The target is the protein component of ribonuclease P from Pseudomonadota.

Target sequence: MQRLTKHQRIRTRPEYGRVFNQSKKIHSPHFTLLVHWTMQDQPARLGLIISKKAAPKAVDRNRIKRLVRESFRRQKSLKAADYVVVAKPSVKQLTNQQVLTCLQHLWQRI

Starting nanobody, numbered sequentially along its chain: QVQLVESGGGLVQAGGSLRLSCGASGTPVSELSIGWYRQASGKQRELVASIFEDGRTYYADSVKGRFTISRDNAKNTVYLQMNSLKPEDTAVYYCKATLIYPDDYEEYWGQGTQVTVSS

This is the structural model for those sequences.
Amino acid sequence: MQRLTKHQRIRTRPEYGRVFNQSKKIHSPHFTLLVHWTMQDQPARLGLIISKKAAPKAVDRNRIKRLVRESFRRQKSLKAADYVVVAKPSVKQLTNQQVLTCLQHLWQRI
Amino acid sequence: QVQLVESGGGLVQAGGSLRLSCGASGTPVSELSIGWYRQASGKQRELVASIFEDGRTYYADSVKGRFTISRDNAKNTVYLQMNSLKPEDTAVYYCKATLIYPDDYEEYWGQGTQVTVSS
Repeated sequence: MQRLTKHQRIRTRPEYGRVFNQSKKIHSPHFTLLVHWTMQDQPARLGLIISKKAAPKAVDRNRIKRLVRESFRRQKSLKAADYVVVAKPSVKQLTNQQVLTCLQHLWQRI
Repeated sequence: QVQLVESGGGLVQAGGSLRLSCGASGTPVSELSIGWYRQASGKQRELVASIFEDGRTYYADSVKGRFTISRDNAKNTVYLQMNSLKPEDTAVYYCKATLIYPDDYEEYWGQGTQVTVSS
């Protein structure tokens, strides 16, 4: 399993708070992407909101988290920003490939 | 459940000052990320200033140097001190609180308070 480094992760509640407070929001049927622009010399970072409401079973939440992290790692030219991916309940119905396809389209709309 | 009540709005002449209050109940204000937003008639709501759990602040370019956000934990209240007011600052001002959980979040809005700056 490939992992994001700590420099690629949003790590604290205040950091999430800044994204929720000021972000561009990109909505899709299965996810919402929040984009909080940062300084141009900083890395792109990922945060995840995959609630029990979106996926009641822990195995499903962990599957979606892995797929979101994989999709983020595949992006080679994301601008410096804090990106938060919020899952909707419909996401648990999707196959792995369907999740990755939805996320690829979402990244292209930034 | 968090509830927010704004107060301190009113009519003021350009160059004057007002202090807005956002009183929180249901949770300590120190556990919230709080932003002040404003909405002028016919326009979209825009972020003006924020204070986060860690005490860091943000200000929109249009208000930097004139507005100051602060937090009083004992009164469970966030303030927006607005100095050197301009007619373009006229808007309904809202506070928003964001409460962050592991893997979830909640957002709460106040009712709004009108600020009118006459020339």

All structures and outcomes here are computed predictions, with no binding measurements behind them.

## Step 1: p.Ser50Trp

Ser50, in the binder's CDR2, makes a hydrogen bond to the target's Asn21. With tryptophan there, predicted affinity falls sharply, and the starting design remains the running best. No reliable complex emerges, so new contacts cannot be read. The large indole ring probably cannot fit where a small hydroxyl sat.

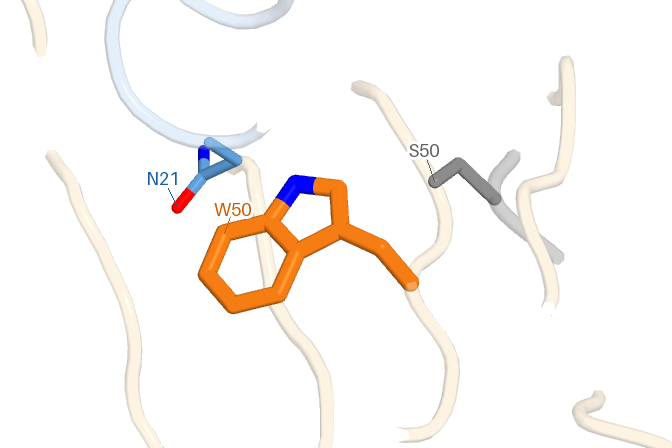
The p.Ser50Trp mutation beside target Asn21, with the old side chain gray, the new one orange and target residues blue. Here and below, any dashes link polar atoms that lie close in one sampled model; the description keeps to bonds found in a majority of the models.

## Step 2: p.Gly35Tyr

Gly35, in CDR1, only grazes the target's Asn21. The tyrosine variant is a far poorer predicted binder and is dropped. Its placement on the target is uncertain. Glycine has no side chain, so what looks like room to fill may be clearance that the target or neighboring binder residues need.

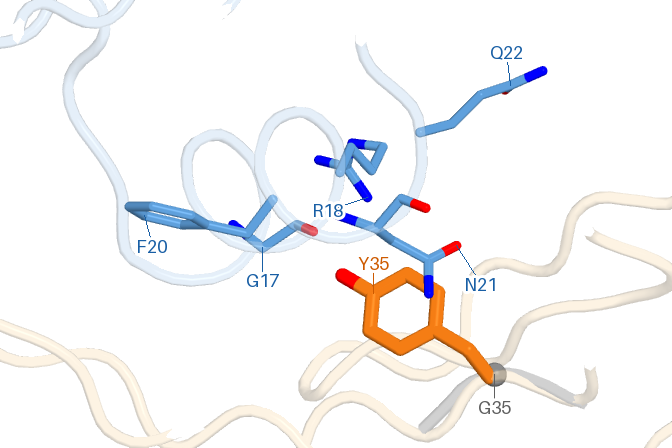
The p.Gly35Tyr variant laid onto the earlier design's pose, with target Gly17, Arg18, Phe20, Asn21 and Gln22.

## Step 3: p.Ser50Tyr

Tyrosine now replaces the binder's Ser50, a hydrogen-bond partner of target Asn21. The mutation is computed to be strongly unfavorable, and serine stays. Again there is no trustworthy pose. Tyrosine retains a hydroxyl but carries it much farther from the backbone, so bulk is the likely problem for both aromatics.

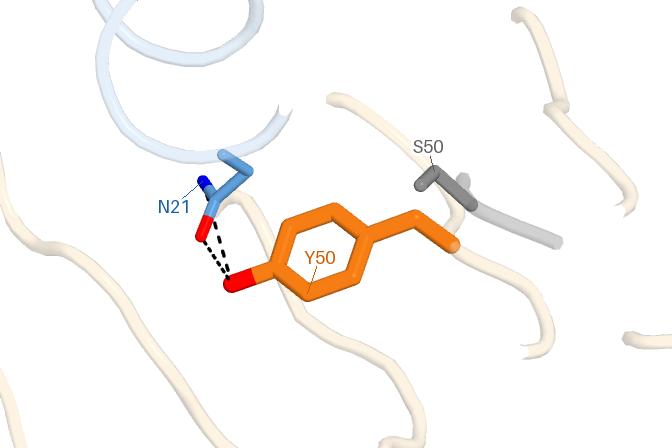
Close-up of p.Ser50Tyr with target Asn21.

## Step 4: p.Gly35His

Histidine takes the place of the binder's Gly35, at the edge of contact with target Asn21. This variant is far inferior by the score and is discarded. It has no dependable binding geometry. Although smaller and more polar than tyrosine, histidine may still take up too much space.

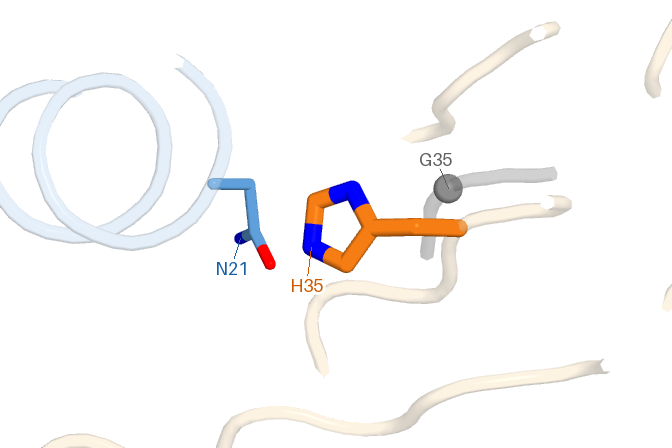
Close-up of p.Gly35His with target Asn21.

## Step 5: p.Thr98Tyr

Thr98, in CDR3, rests against Phe20 on a target helix. With tyrosine, the modelled interaction gets stronger, and this design becomes the running best.

Tyr98 keeps the packing and adds a hydrogen bond to the Phe20 backbone. A broad ring with a polar tip plausibly suits a site that offers both an aromatic side chain and an accessible backbone. Elsewhere, binder Glu53 gains contact with target Pro14 but loses its salt bridge to Arg13. In the binder's framework, Tyr37 loses its bond to the target's Asn21 backbone, and Leu47 leaves target Gln22.

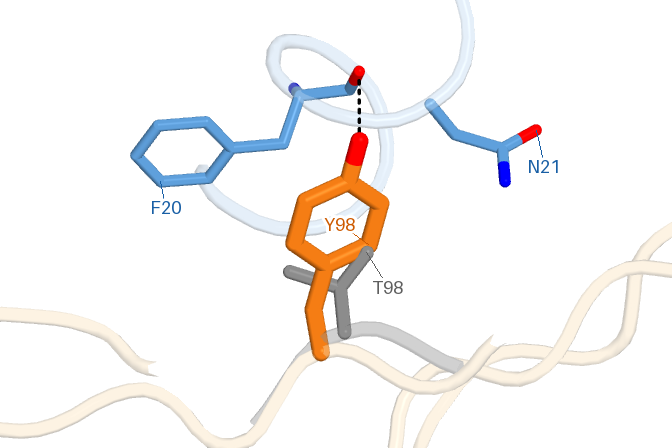
Close-up of p.Thr98Tyr with target Phe20 and Asn21.

## Step 6: p.Ser33Gln

Ser33, in CDR1, scarcely reaches the target's Gly17. Predicted affinity rises with glutamine, which joins Tyr98 in the running best.

Gln33 lies against target Pro14 and Gly17, its extra length probably covering the shallow surface that glycine leaves on the helix. Binder Leu47 returns to target Gln22, and binder Glu53 trades its packing on target Arg13 for a restored salt bridge.

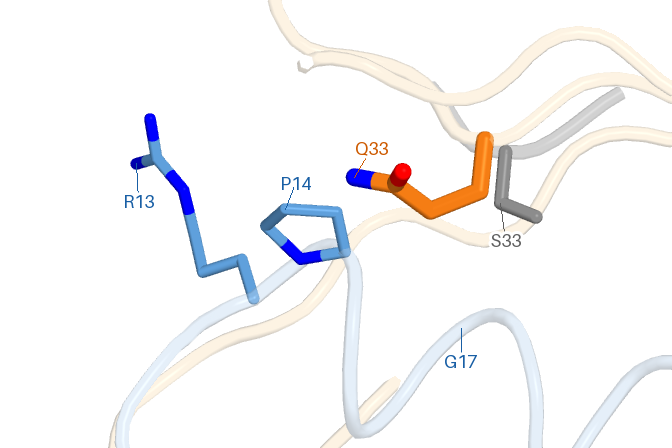
Close-up of p.Ser33Gln with target Arg13, Pro14 and Gly17.

## Step 7: p.Asp54His

Asp54, in CDR2, touches the target's Pro14 and forms a salt bridge with its Arg18. Histidine makes a much poorer predicted binder, so aspartate is retained. The complex can no longer be modelled with confidence. Losing the negative charge opposite Arg18 is a likely cause, though the ring's shape could also matter.

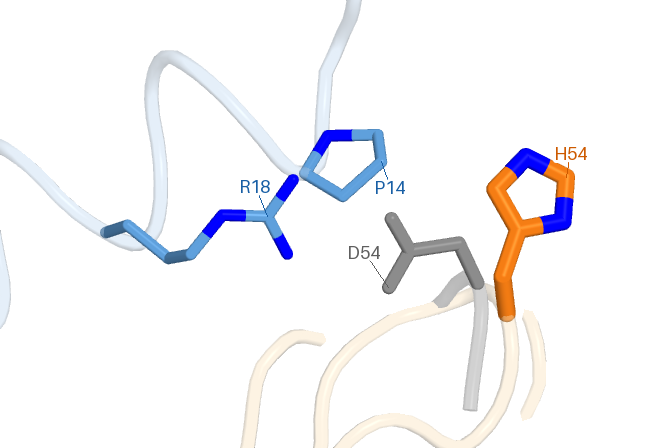
The p.Asp54His variant laid onto the earlier design's pose, with target Pro14 and Arg18.

## Step 8: p.Arg56Ala

Arg56, in CDR2, sits near the target's Arg18, placing two positive charges close together. With alanine, the modelled interaction gets much weaker, and the running best is unchanged.

Ala56 hardly contacts Arg18, and binder Gln33 and Glu53 both come away from target Pro14. Removing a repulsion would be expected to help, and the contacts do not fully explain the result. Arg56 may support the shape of its loop.

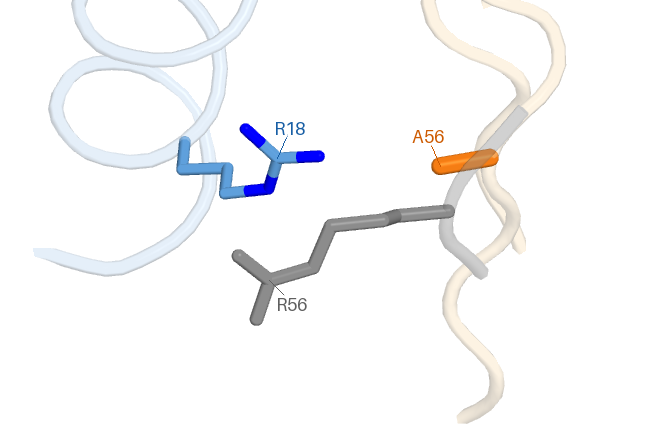
Close-up of p.Arg56Ala with target Arg18.

## Step 9: p.Phe52Asn

Phe52, in CDR2, lies across Gly17, Arg18 and Asn21 of the target helix. Asparagine is computed to be highly unfavorable and is not kept.

Asn52 hydrogen-bonds to the backbone of target Pro14 and Arg18 but packs only on Arg18. The binder's Ile51 backbone gains a bond to target Asn21, while binder Ser50 and Tyr58 lose theirs to Asn21 and Gln22, and Gln33 leaves target Pro14. The new polar contacts apparently cannot replace the ring's broad coverage.

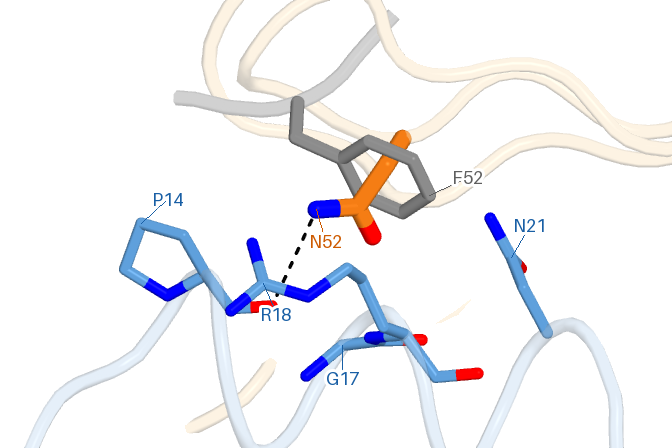
Close-up of p.Phe52Asn with target Pro14, Gly17, Arg18 and Asn21.

## Step 10: p.Phe52Tyr

The binder's Phe52, covering target Gly17, Arg18 and Asn21, this time becomes tyrosine. The variant is superior by the score and takes over as the running best, carrying Gln33 and Tyr98 with it.

Tyr52 preserves the ring's packing and adds a hydrogen bond to Gln22, in the target loop just past the helix. Binder Tyr98 also gains contact with target Asn21, although binder Ser50 and Tyr58 give up their bonds to Asn21 and Gln22. The benefit probably comes from adding a polar tip while keeping the aromatic surface.

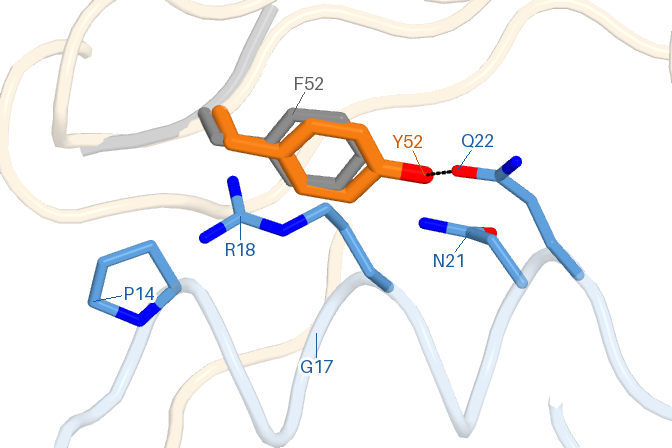
Close-up of p.Phe52Tyr with target Pro14, Gly17, Arg18, Asn21 and Gln22.

## Step 11: p.Glu53Val

Glu53, in CDR2, forms a salt bridge with the target's Arg13 and touches its Pro14. Predicted affinity falls with valine, so glutamate stays.

Val53 packs on Arg13 but cannot pair with its charge. Binder Glu31 takes up a salt bridge there, which may soften the loss. Binder Gln33 swaps target Pro14 for hydrogen bonds to Asn21 and the Gly17 backbone, while binder Tyr52 loses its contacts with target Asn21 and Gln22.

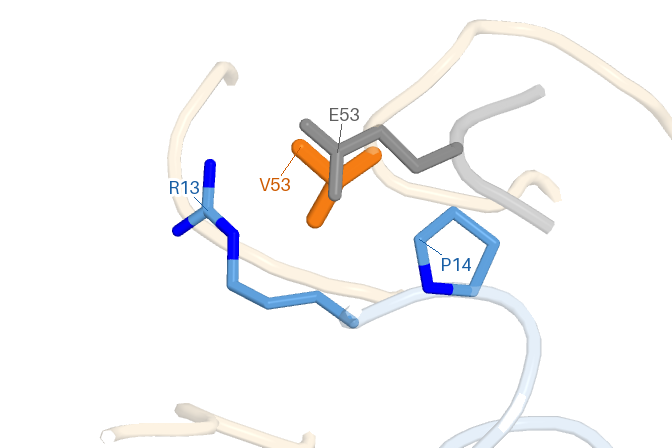
Close-up of p.Glu53Val with target Arg13 and Pro14.

## Step 12: p.Gly35Lys

The binder's Gly35, just within reach of target Asn21, becomes lysine. The modelled interaction gets far weaker, and the mutation is set aside. No convincing pose is found. A flexible chain fares as poorly as the rings, which suggests a general shortage of space.

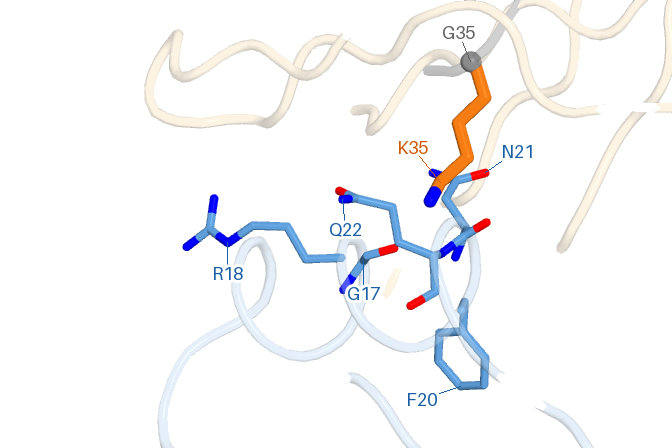
The p.Gly35Lys variant laid onto the earlier design's pose, with target Gly17, Arg18, Phe20, Asn21 and Gln22.

## Step 13: p.Tyr58Val

Tyr58, in CDR2, leans on the target's Gln22. The valine variant is a poorer predicted binder and does not displace the running best.

Val58 makes only glancing contact with Gln22. Binder Tyr52 shifts its hydrogen bond from target Gln22 to Asn21 and stops packing on Asn21, while binder Gln33 leaves target Pro14. Valine seems too short to support this edge of the interface.

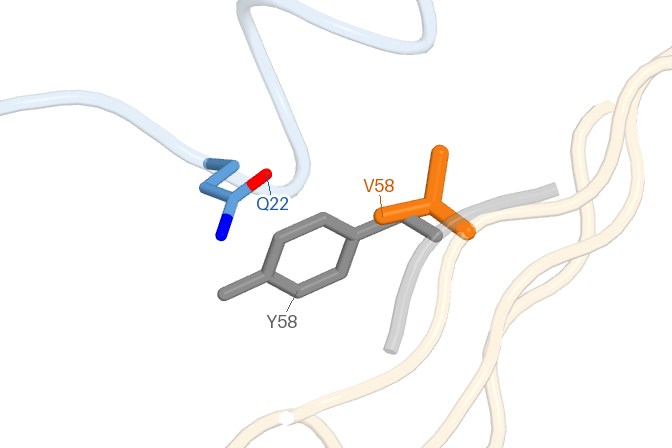
Close-up of p.Tyr58Val with target Gln22.

## Step 14: p.Tyr52Asp

Aspartate replaces the binder's Tyr52, which covers target Gly17, Arg18 and Asn21 and bonds to Gln22. The result is far inferior by the score, and tyrosine is kept.

Asp52 forms a salt bridge with Arg18 but gives up the ring's other contacts. Binder Glu53 gains packing on target Arg13, and binder Gln33 loses target Pro14. Charge pairing appears to be worth less here than covering the helix.

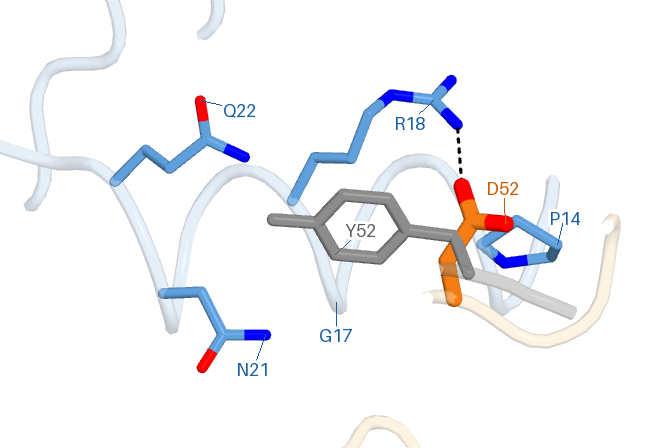
Close-up of p.Tyr52Asp with target Pro14, Gly17, Arg18, Asn21 and Gln22.

## Step 15: p.Glu53Arg

Arginine reverses the charge of the binder's Glu53, which pairs with target Arg13 and touches Pro14. Predicted affinity falls steeply, leaving the running best as it is.

Arg53 packs on Arg13, bringing like charges together. Binder Gln33 and Ser50 gain hydrogen bonds to target Asn21, but other contacts go, including the bond from binder Tyr52 to target Gln22. The order of glutamate, then valine, then arginine fits a preference for negative charge.

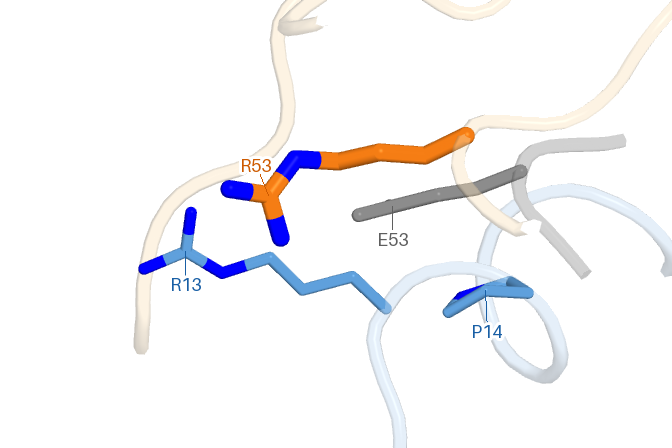
Close-up of p.Glu53Arg with target Arg13 and Pro14.

## Step 16: p.Asp104Leu

Asp104, in CDR3, sits against Ser51 in a target loop. Leucine is computed to be very unfavorable and is not carried forward.

Leu104 only brushes Ser51, and neighboring binder Asp103 loses its backbone-to-backbone hydrogen bond with that residue. A branched, nonpolar side chain may disturb how CDR3 lines up with this polar patch.

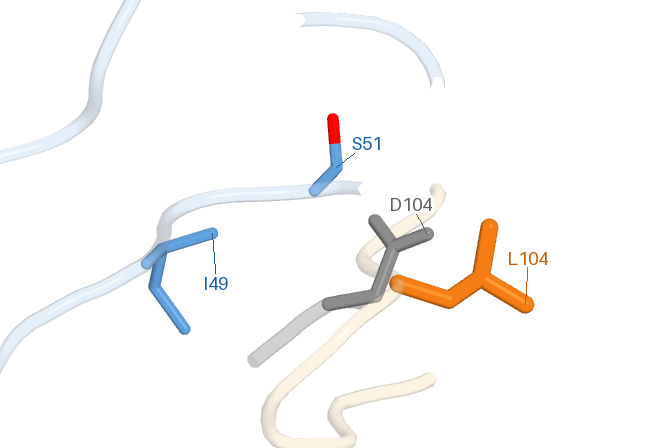
Close-up of p.Asp104Leu with target Ile49 and Ser51.

## Step 17: p.Gly35Leu

Leucine is placed at the binder's Gly35, which lightly contacts target Asn21. It gives a much poorer predicted binder, so glycine remains. The model cannot settle on a reliable complex. Aromatic, charged and aliphatic side chains all share this outcome, pointing to size or to a need for glycine's backbone flexibility.

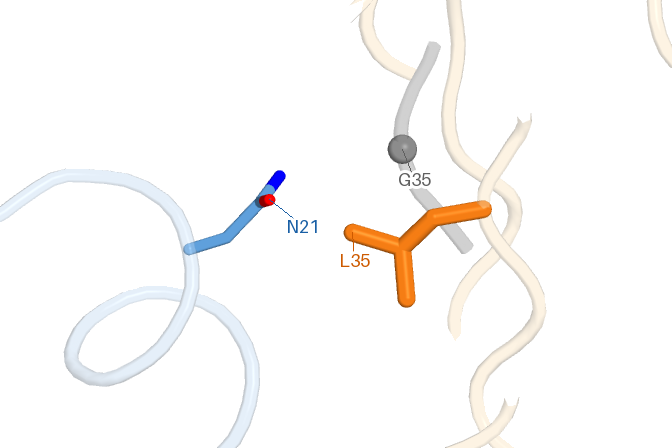
Close-up of p.Gly35Leu with target Asn21.

## Step 18: p.Tyr52Glu

Glutamate replaces the binder's Tyr52, with its packing on target Gly17, Arg18 and Asn21 and its bond to Gln22. The modelled interaction gets much weaker, and the running best stands.

Glu52 touches target Pro14 and Arg18 without forming a salt bridge, and binder Gln33 leaves Pro14. Like asparagine and aspartate, it probably lacks the flat surface this site favors.

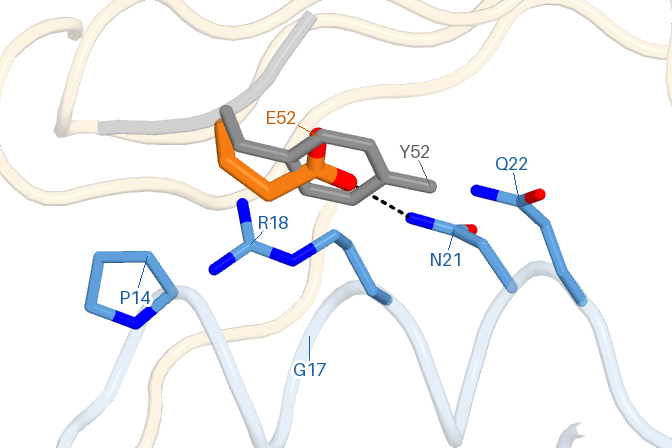
Close-up of p.Tyr52Glu with target Pro14, Gly17, Arg18, Asn21 and Gln22.

## The overall best

The design from step 10 combines p.Ser33Gln, p.Phe52Tyr and p.Thr98Tyr. It is a far better predicted binder than the start, and its interface is modelled with confidence.

Final sequence: QVQLVESGGGLVQAGGSLRLSCGASGTPVSELQIGWYRQASGKQRELVASIYEDGRTYYADSVKGRFTISRDNAKNTVYLQMNSLKPEDTAVYYCKAYLIYPDDYEEYWGQGTQVTVSS

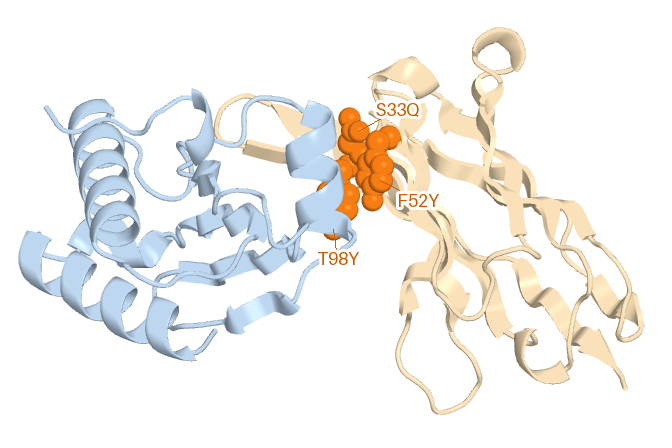
The whole final complex, with the target pale blue, the binder pale orange and side chains that differ from the start as orange spheres.

## What the predictions favor

The interface centers on the target's helical stretch from Arg13 to Asn21. Here the predictions favor tyrosines at binder positions 52 and 98, whose rings cover the helix while they hydrogen-bond to target Gln22 and the Phe20 backbone. Glutamine at binder position 33 reaches target Pro14 and Gly17, and binder Tyr58 buttresses target Gln22. Binder Ile100 and Tyr105 add nonpolar packing around target Phe20, although neither is varied.

The target's positive charges call for acidic partners: binder Glu53 for Arg13 and Asp54 for Arg18. The binder's Asp103, also untested, pairs with target Lys65, and its Asp104 is preferred over leucine beside target Ser51.

In the binder, the predictions argue against bulky residues at Gly35 and Ser50, nonaromatic polar residues at 52, loss of the acids at 53 and 54, and trimming Arg56 or Tyr58. Overall, they favor extending contact over the helix while keeping the existing charge pairs and leaving room around target Asn21.